# Designing an antibody Fv against a putative peptidoglycan-binding protein

The target was a putative peptidoglycan binding domain-containing protein from Eubacteriales.

Target sequence: MVCRRRILRIGNWGDDVAILQNTLASLDYYTGPIDGIFGPLTRQAVMRLQADNGLVPDGIVGPLTYNVIDQLVP

Starting Fv, numbered sequentially along each chain: VH: QVQLVQSGAEVKKPGASVKVSCKAFGYTFTDHSMHWVRQAPGQGLEWVGWINPNNGITKYAQKFQGRVTMTRDTSISTAYMELSRLRSDDTAVYYCARRSGLPDRQAFDVWGQGTMVTVSS VL: DIQMTQSPSSVSASVGDRVTIACRASQDTFNELNWYQQRPGKAPQLLIYAASNLESGVPSRFSGSGSGTDFTLTINSLQPEDFATYYCQQAFRYPRTFGGGTKLEIK

Here is the predicted structure of the unmutated complex.
Amino acid sequence: MVCRRRILRIGNWGDDVAILQNTLASLDYYTGPIDGIFGPLTRQAVMRLQADNGLVPDGIVGPLTYNVIDQLVP
Amino acid sequence: QVQLVQSGAEVKKPGASVKVSCKAFGYTFTDHSMHWVRQAPGQGLEWVGWINPNNGITKYAQKFQGRVTMTRDTSISTAYMELSRLRSDDTAVYYCARRSGLPDRQAFDVWGQGTMVTVSS
Amino acid sequence: DIQMTQSPSSVSASVGDRVTIACRASQDTFNELNWYQQRPGKAPQLLIYAASNLESGVPSRFSGSGSGTDFTLTINSLQPEDFATYYCQQAFRYPRTFGGGTKLEIK
Repeated sequence: MVCRRRILRIGNWGDDVAILQNTLASLDYYTGPIDGIFGPLTRQAVMRLQADNGLVPDGIVGPLTYNVIDQLVP
Repeated sequence: QVQLVQSGAEVKKPGASVKVSCKAFGYTFTDHSMHWVRQAPGQGLEWVGWINPNNGITKYAQKFQGRVTMTRDTSISTAYMELSRLRSDDTAVYYCARRSGLPDRQAFDVWGQGTMVTVSS
Repeated sequence: DIQMTQSPSSVSASVGDRVTIACRASQDTFNELNWYQQRPGKAPQLLIYAASNLESGVPSRFSGSGSGTDFTLTINSLQPEDFATYYCQQAFRYPRTFGGGTKLEIK
């Protein structure tokens, strides 16, 4: 891992959540607001991405999920 | 009024390619992913893939990987699907379908009228 | 891939009847199950999204229920315009997959 990114889950907020939401939207996993608030819609979108990529769909963005995202969006 | 209008029917020989267009009306084209779904005569629906019209990112069903290319031209609000190396079992109606932009649904809320592609020798 | 199984493949019913169509997914869809109606010669139209929510403009005689892997579309008080084929569709995973369809014939 080149950069230490915090683990993102429901209840988190900030610019990194907004970046995540925009990335999920561009990959057709997310249709909610790009508001930087990690809510149930963001969790569900993470679960979709995780399931499609062989991860446990726990809705939590840790190192494995970040690695998948990096591979899908250069 | 929100509408998707597709190009007309095509008759092709095996081995050829076909390019179907889908022009969007009545909404911001770049706000919704565009999906393609086909239906062989008398058969059910089969998802082919999608394109994000804003950035051009695509995803294809594995069975079409290497034979399908989805593109768009945002200046005319038009999506395209090109299918190459056609076989007789590619004979189908090809639909474009818009994915809803509403936050609680992953559904296709607007469909084109369909384009019949017939592949025969 | 998530396989979708619909039953029955066809049903014949009278105006005013209650009709129930079943849909089963091979894996949990996390409530992301849609229903479409396709009239002969027409494109599909969205009826139900997220298992149980009616799309705008859809008559209230249509309802969806179920969770996990087992889902039902119900038409209460069948009308002549309901002659069509009905498809379920999961929206949790790519590729998006549809049930085989249920053709509803009105007596």

All structures and binding changes described here were computed predictions, not measurements.

## 1. Light-chain E32W

Light-chain E32, in CDR-L1, hydrogen-bonded to target Q44, formed a salt bridge with target R48 and rested against both. Put simply, E32W made predicted binding far weaker, and the starting Fv remained the working design.

Tryptophan kept the packing but neither polar link. Hydrogen bonds from heavy-chain Q106 to target T31 and from the light-chain F30 backbone to target Q44 also disappeared. Bulk apparently could not substitute for polar pairing.

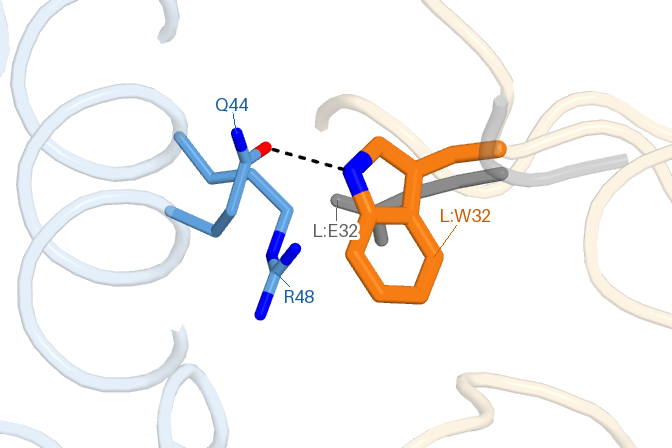
Light-chain E32W beside target Q44 and R48, with the old side chain gray, the new one orange and target residues blue. The close-ups each come from a single predicted structure, whose polar contacts are dashed; the discussion ignores those that don't recur across predictions.

## 2. Heavy-chain P103F and Q106S

In CDR-H3, P103 lay against target L41, while Q106 hydrogen-bonded to target T31 and contacted target R48. Once both replacements were made, the modelled Fv bound much more loosely, so neither was kept.

Both new residues only grazed the target, and heavy-chain L102 lost its backbone bond to target T31. Removing proline may have reshaped the loop, though shortening Q106 could also have contributed.

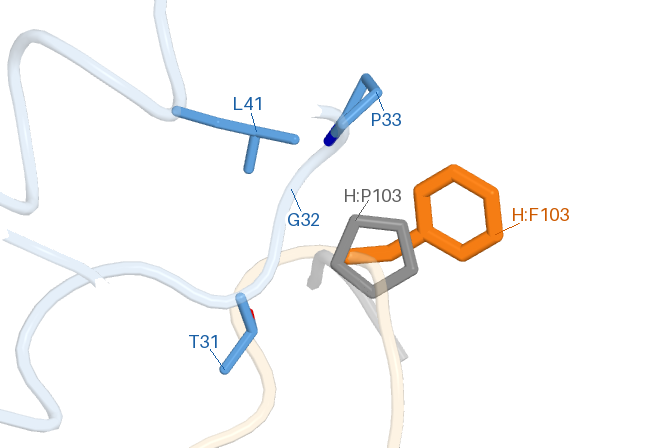
Heavy-chain P103F with target T31, G32, P33 and L41.

## 3. Heavy-chain I57E and light-chain E32S

Heavy-chain I57, in CDR-H2, brushed target S26 and L27, while light-chain E32 held target Q44 and R48. This pair of replacements greatly worsened predicted binding and was dropped.

Heavy-chain E57 found no steady partner. Serine hydrogen-bonded to target Q44 and R48 but, being neutral, offered no salt bridge, which plausibly explained part of the loss.

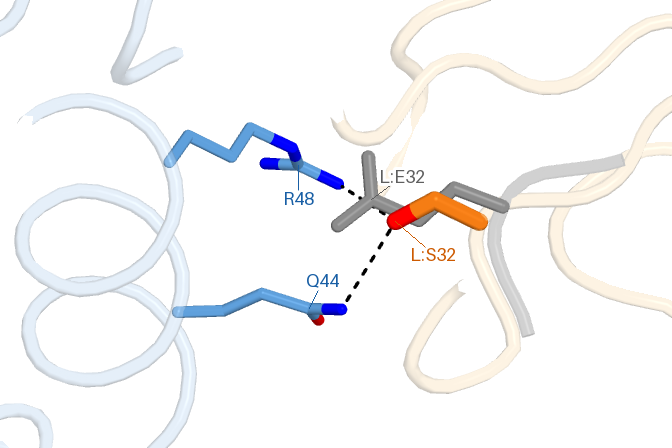
Light-chain E32S with target Q44 and R48.

## 4. Heavy-chain I57R

Arginine was tried in place of I57, at the fringe of target S26 and L27. Binding rose, per the model, and I57R entered the working design.

The arginine packed against target L27, and heavy-chain R99 gained a hydrogen bond to the target D28 backbone. The longer side chain probably reached surface that isoleucine could only skim.

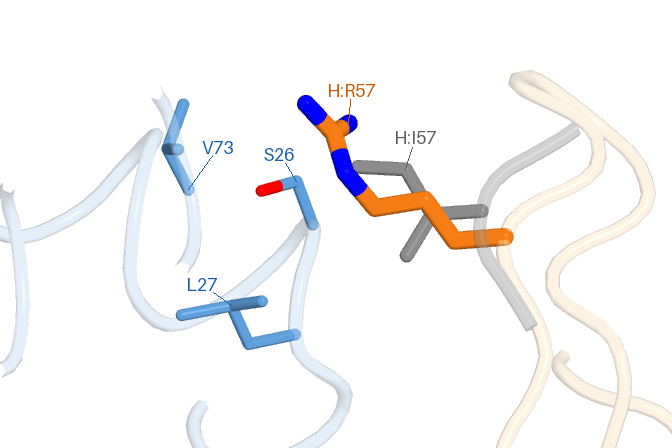
Heavy-chain I57R with target S26, L27 and V73.

## 5. Heavy-chain L102A

L102, in CDR-H3, hydrogen-bonded to target T31 through its backbone. In short, the L102A mutant was predicted to stick about as tightly as before, and leucine stayed.

Alanine made the same backbone bond, suggesting that the leucine side chain contributed little.

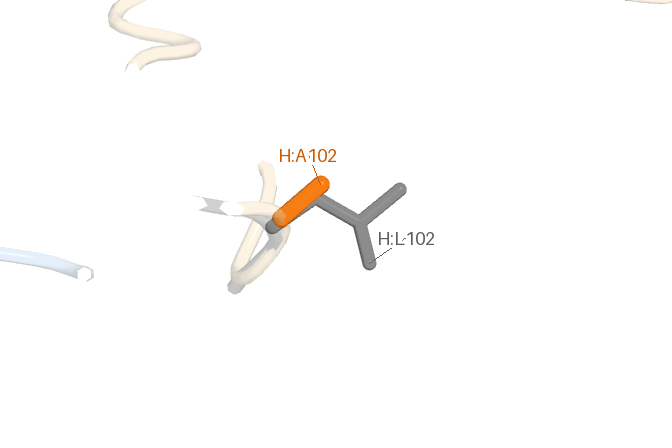
Heavy-chain L102A, with no target residue near enough to draw.

## 6. Heavy-chain R99Q and S100D

In CDR-H3, R99 held target D28 by a salt bridge and a bond to its backbone, and leaned on target T31, which S100 only grazed. With both replacements in place, computed binding was far looser, and the mutant was discarded.

Glutamine had no lasting contact, and aspartate remained peripheral. Removing a positive charge and adding a negative one near an acidic target residue was the likely cause.

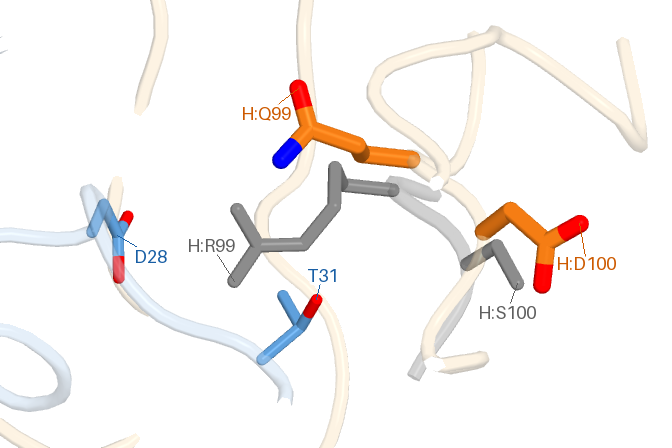
Heavy-chain R99Q and S100D with target D28 and T31.

## 7. Heavy-chain L102T

L102T put a small polar side chain on the residue whose backbone bonded to target T31. It left predicted binding about the same and was not carried forward.

That bond faded, while heavy-chain D104 settled against target L41. The loop seemed able to trade one contact for another.

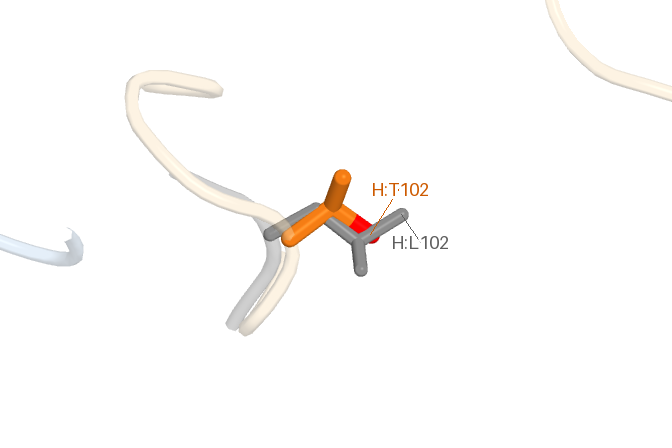
Heavy-chain L102T, with no target residue within drawing range.

## 8. Light-chain E32R and R93K

E32 paired with target R48. R93, in CDR-L3, formed a salt bridge with target D52, lay against target A51 and bonded to its backbone. When both replacements were tried, modelled binding dropped steeply, and the working design stood.

The complex could not be placed reliably, so its contacts were unknown. Repulsion between light-chain R32 and target R48 was plausible, but the lysine's effect could not be separated.

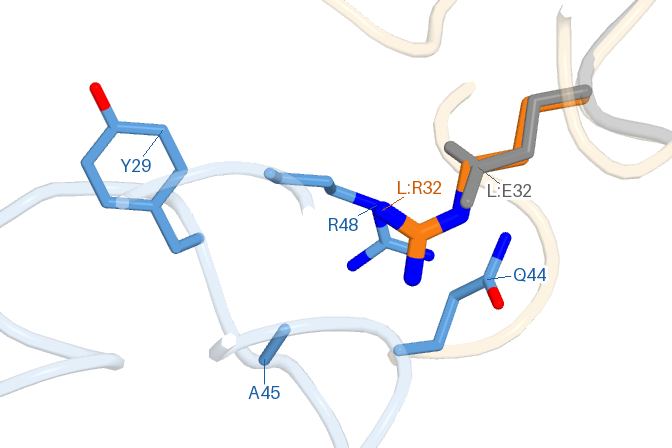
Light-chain E32R laid onto the earlier design's pose, with target Y29, Q44, A45 and R48.

## 9. Heavy-chain S33H and light-chain E32Q

Heavy-chain S33, in CDR-H1, hydrogen-bonded to target D28, and light-chain E32 engaged target Q44 and R48. Put simply, this mutant was predicted to stick far less tightly, and it was set aside.

Histidine contacted target S26 and D28 but lacked serine's bond to D28. Glutamine hydrogen-bonded to target Q44 and R48 without a salt bridge. New contacts arose elsewhere, yet apparently could not repay the losses at these charged target residues.

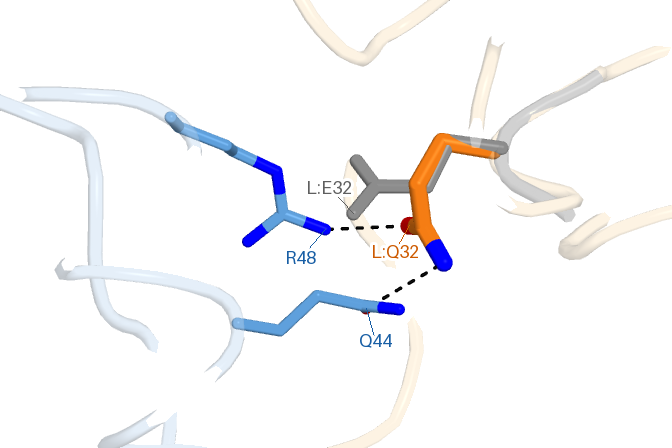
Light-chain E32Q with target Q44 and R48.

## 10. Light-chain A91V

A91, in CDR-L3, made only glancing contact with target R48. Once valine was in place, the modelled Fv bound more loosely, so alanine stayed.

Valine touched target R48 just as lightly, and the contacts did not explain the decline.

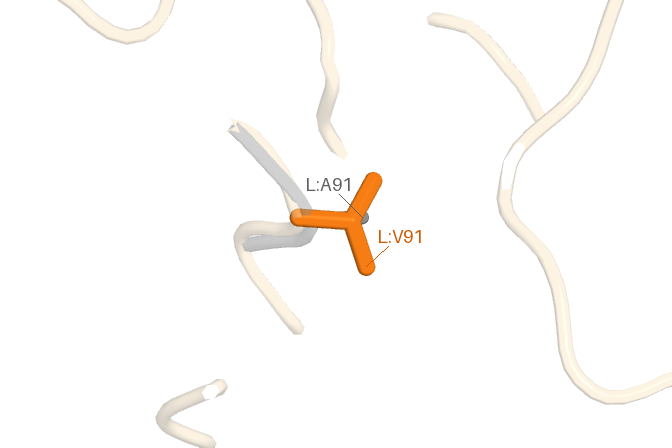
Light-chain A91V, with no target residue close enough to show.

## 11. Heavy-chain L102Q and light-chain A91E

Heavy-chain L102 made its backbone bond to target T31, and light-chain A91 skimmed target R48. The two replacements sharply worsened expected binding and were rejected.

Neither new residue made firm contact. Heavy-chain R99 left target T31 and came near the like-charged target R48. Since heavy-chain position 102 had tolerated other residues, A91E was the likelier cause.

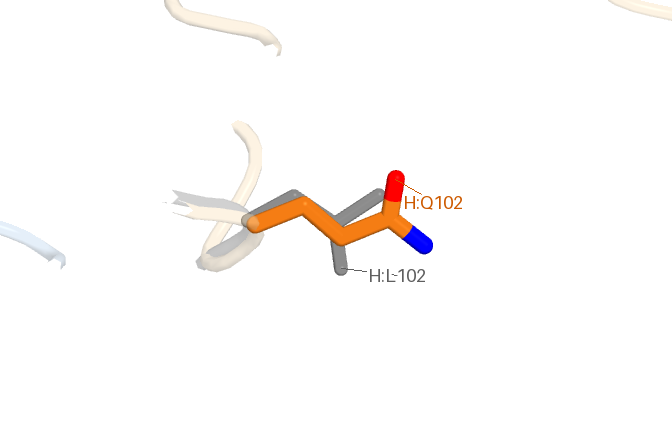
Heavy-chain L102Q, with no target residue near enough to draw.

## 12. Heavy-chain Q106R and light-chain F30M

Heavy-chain Q106 touched target T31 and R48. Light-chain F30, in CDR-L1, rested on target M47 and bonded through its backbone to target Q44. When the pair was tried, binding held roughly steady, per the model, and the working design was unchanged.

Arginine took over heavy-chain R99's bond to the target D28 backbone but sat near the positive target R48. Methionine kept only the contact with target M47. Gains and losses may have cancelled.

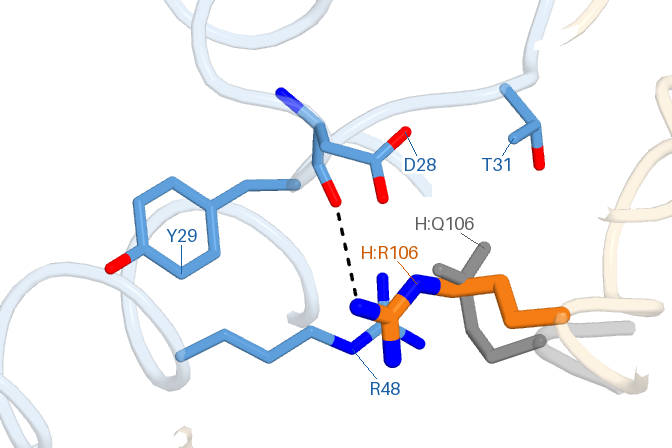
Heavy-chain Q106R with target D28, Y29, T31 and R48.

## 13. Heavy-chain G101D and light-chain E32K

Heavy-chain G101, in CDR-H3, scarcely met target T31, whereas light-chain E32 paired with target R48. In short, these replacements made predicted binding far weaker, and neither was retained.

No dependable structure of the complex emerged. As in mutant 8, a positive charge facing target R48 was the natural suspect, although G101D was never tested alone.

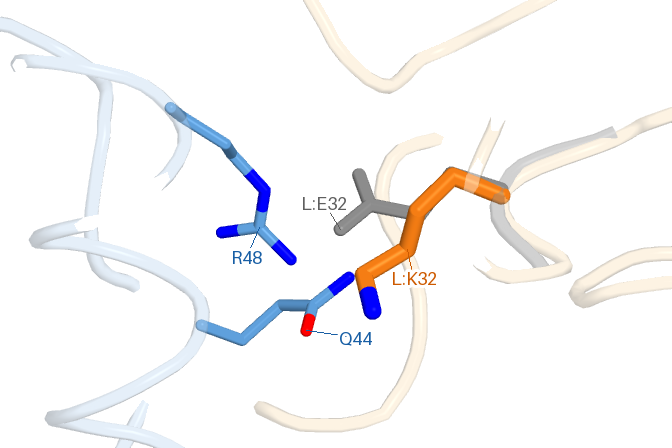
Light-chain E32K laid onto the earlier design's pose, with target Q44 and R48.

## 14. Heavy-chain S33D

S33D replaced the serine that hydrogen-bonded to target D28. With aspartate there, the computed complex was much looser, and serine stayed.

The new carboxylate pressed against target D28 with no hydrogen bond. Exchanging a bond donor for a repelling charge probably accounted for the loss.

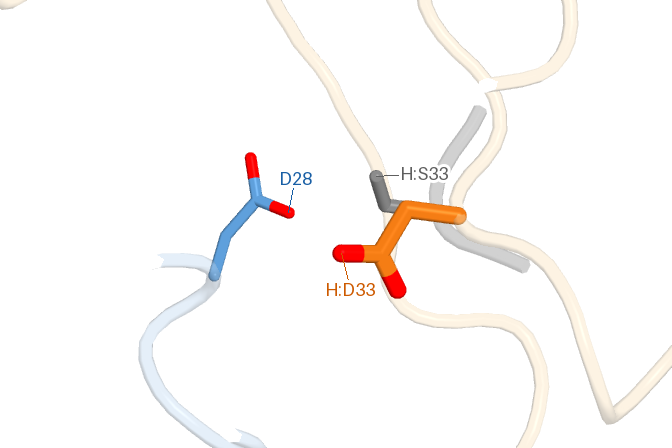
Heavy-chain S33D with target D28.

## 15. Heavy-chain G101N and D104G

In CDR-H3, G101 grazed target T31 and D104 had no steady target partner. Together the replacements improved predicted binding, and both joined I57R in the working design.

Asparagine remained marginal, but the backbones of heavy-chain G104 and R105 now hydrogen-bonded to target T31. Heavy-chain Q106 lost its bond to that threonine, and heavy-chain R99 its bond to the target D28 backbone. Glycine's flexibility may have let the loop fit more closely, though neither replacement was isolated.

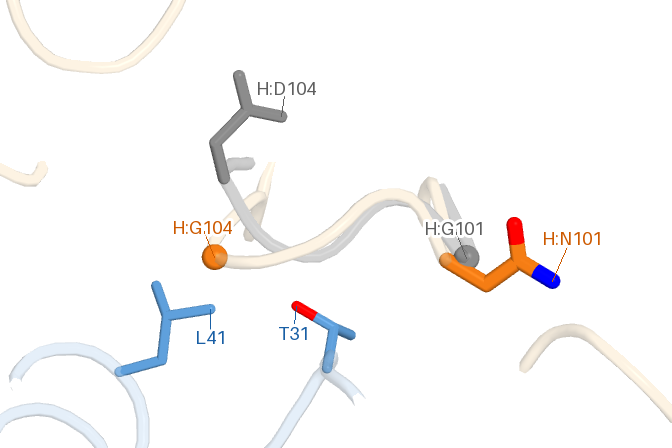
Heavy-chain D104G and G101N with target T31 and L41.

## 16. Heavy-chain S33I and R105Y

S33 hydrogen-bonded to target D28, and the R105 backbone to target T31. When these replacements were tried, modelled binding fell sharply, and both were dropped.

Tyrosine preserved the backbone bond, although heavy-chain G104 lost its link to the target T31 backbone. Isoleucine lay against target D28 without bonding to it, and covering a charge with hydrocarbon was probably costly.

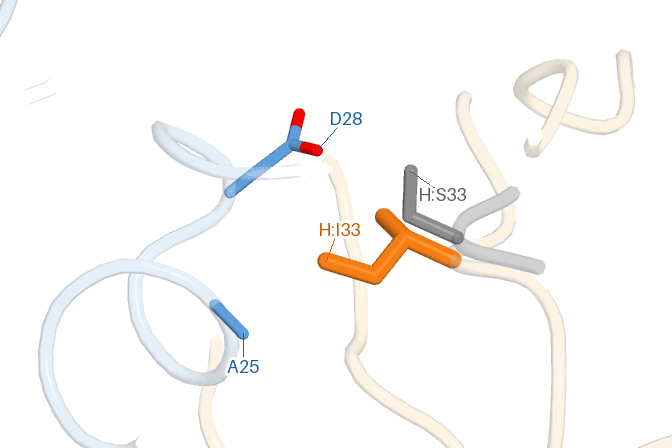
Heavy-chain S33I with target A25 and D28.

## 17. Heavy-chain Q106M and light-chain E32D

Heavy-chain Q106 now only rested on target R48, while light-chain E32 still held target Q44 and R48. Put simply, this mutant was predicted to stick more tightly, and it became the working design.

Methionine spread across target Y29, T31 and R48. Aspartate kept the hydrogen bond to target Q44 and, unlike earlier replacements there, the salt bridge. Broader packing with the charge preserved was a likely explanation, but the credit belonged to the pair.

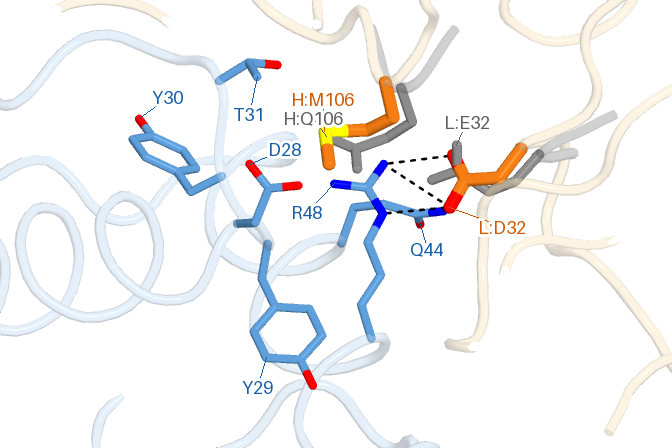
Heavy-chain Q106M and light-chain E32D with target D28, Y29, Y30, T31, Q44 and R48.

## The resulting design and the target's preferences

The best design combined heavy-chain I57R, G101N, D104G and Q106M with light-chain E32D. Its interface was modelled confidently, and its predicted binding was far better than at the start.

Final Fv: VH: QVQLVQSGAEVKKPGASVKVSCKAFGYTFTDHSMHWVRQAPGQGLEWVGWINPNNGRTKYAQKFQGRVTMTRDTSISTAYMELSRLRSDDTAVYYCARRSNLPGRMAFDVWGQGTMVTVSS VL: DIQMTQSPSSVSASVGDRVTIACRASQDTFNDLNWYQQRPGKAPQLLIYAASNLESGVPSRFSGSGSGTDFTLTINSLQPEDFATYYCQQAFRYPRTFGGGTKLEIK

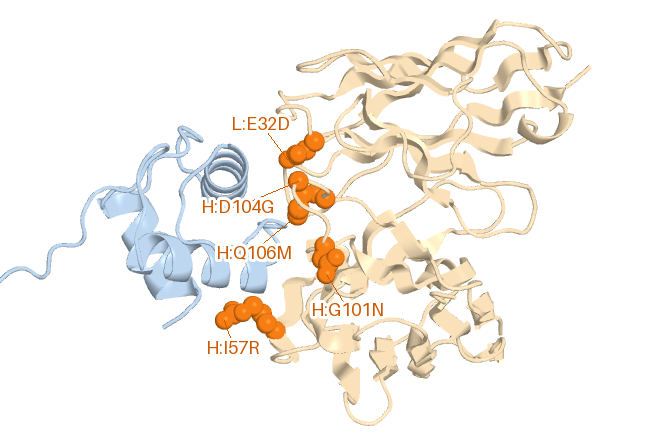
The final complex, with the target pale blue, the binder pale orange and side chains differing from the start as orange spheres.

The predictions favored complementary partners for the target's charges. Target D28 was best served by hydrogen-bond donors at heavy-chain S33 and H35 and light-chain Y94, plus the positive heavy-chain R99. Target R48 called for an acid at light-chain position 32, and target D52 paired with light-chain R93.

Aromatic heavy-chain W50 covered target L27, and light-chain F30 and F92 covered target M47, although of these only F30 was varied. The favored designs added long side chains at heavy-chain positions 57 and 106, and a glycine at 104 whose backbone met target T31. Heavy-chain position 102 tolerated smaller residues.

The predictions argued against losing the light-chain acid at 32, enlarging light-chain A91, or placing bulk or negative charge at heavy-chain position 33. Replacing heavy-chain R99 or P103 also looked unfavorable, though that evidence came only from paired replacements.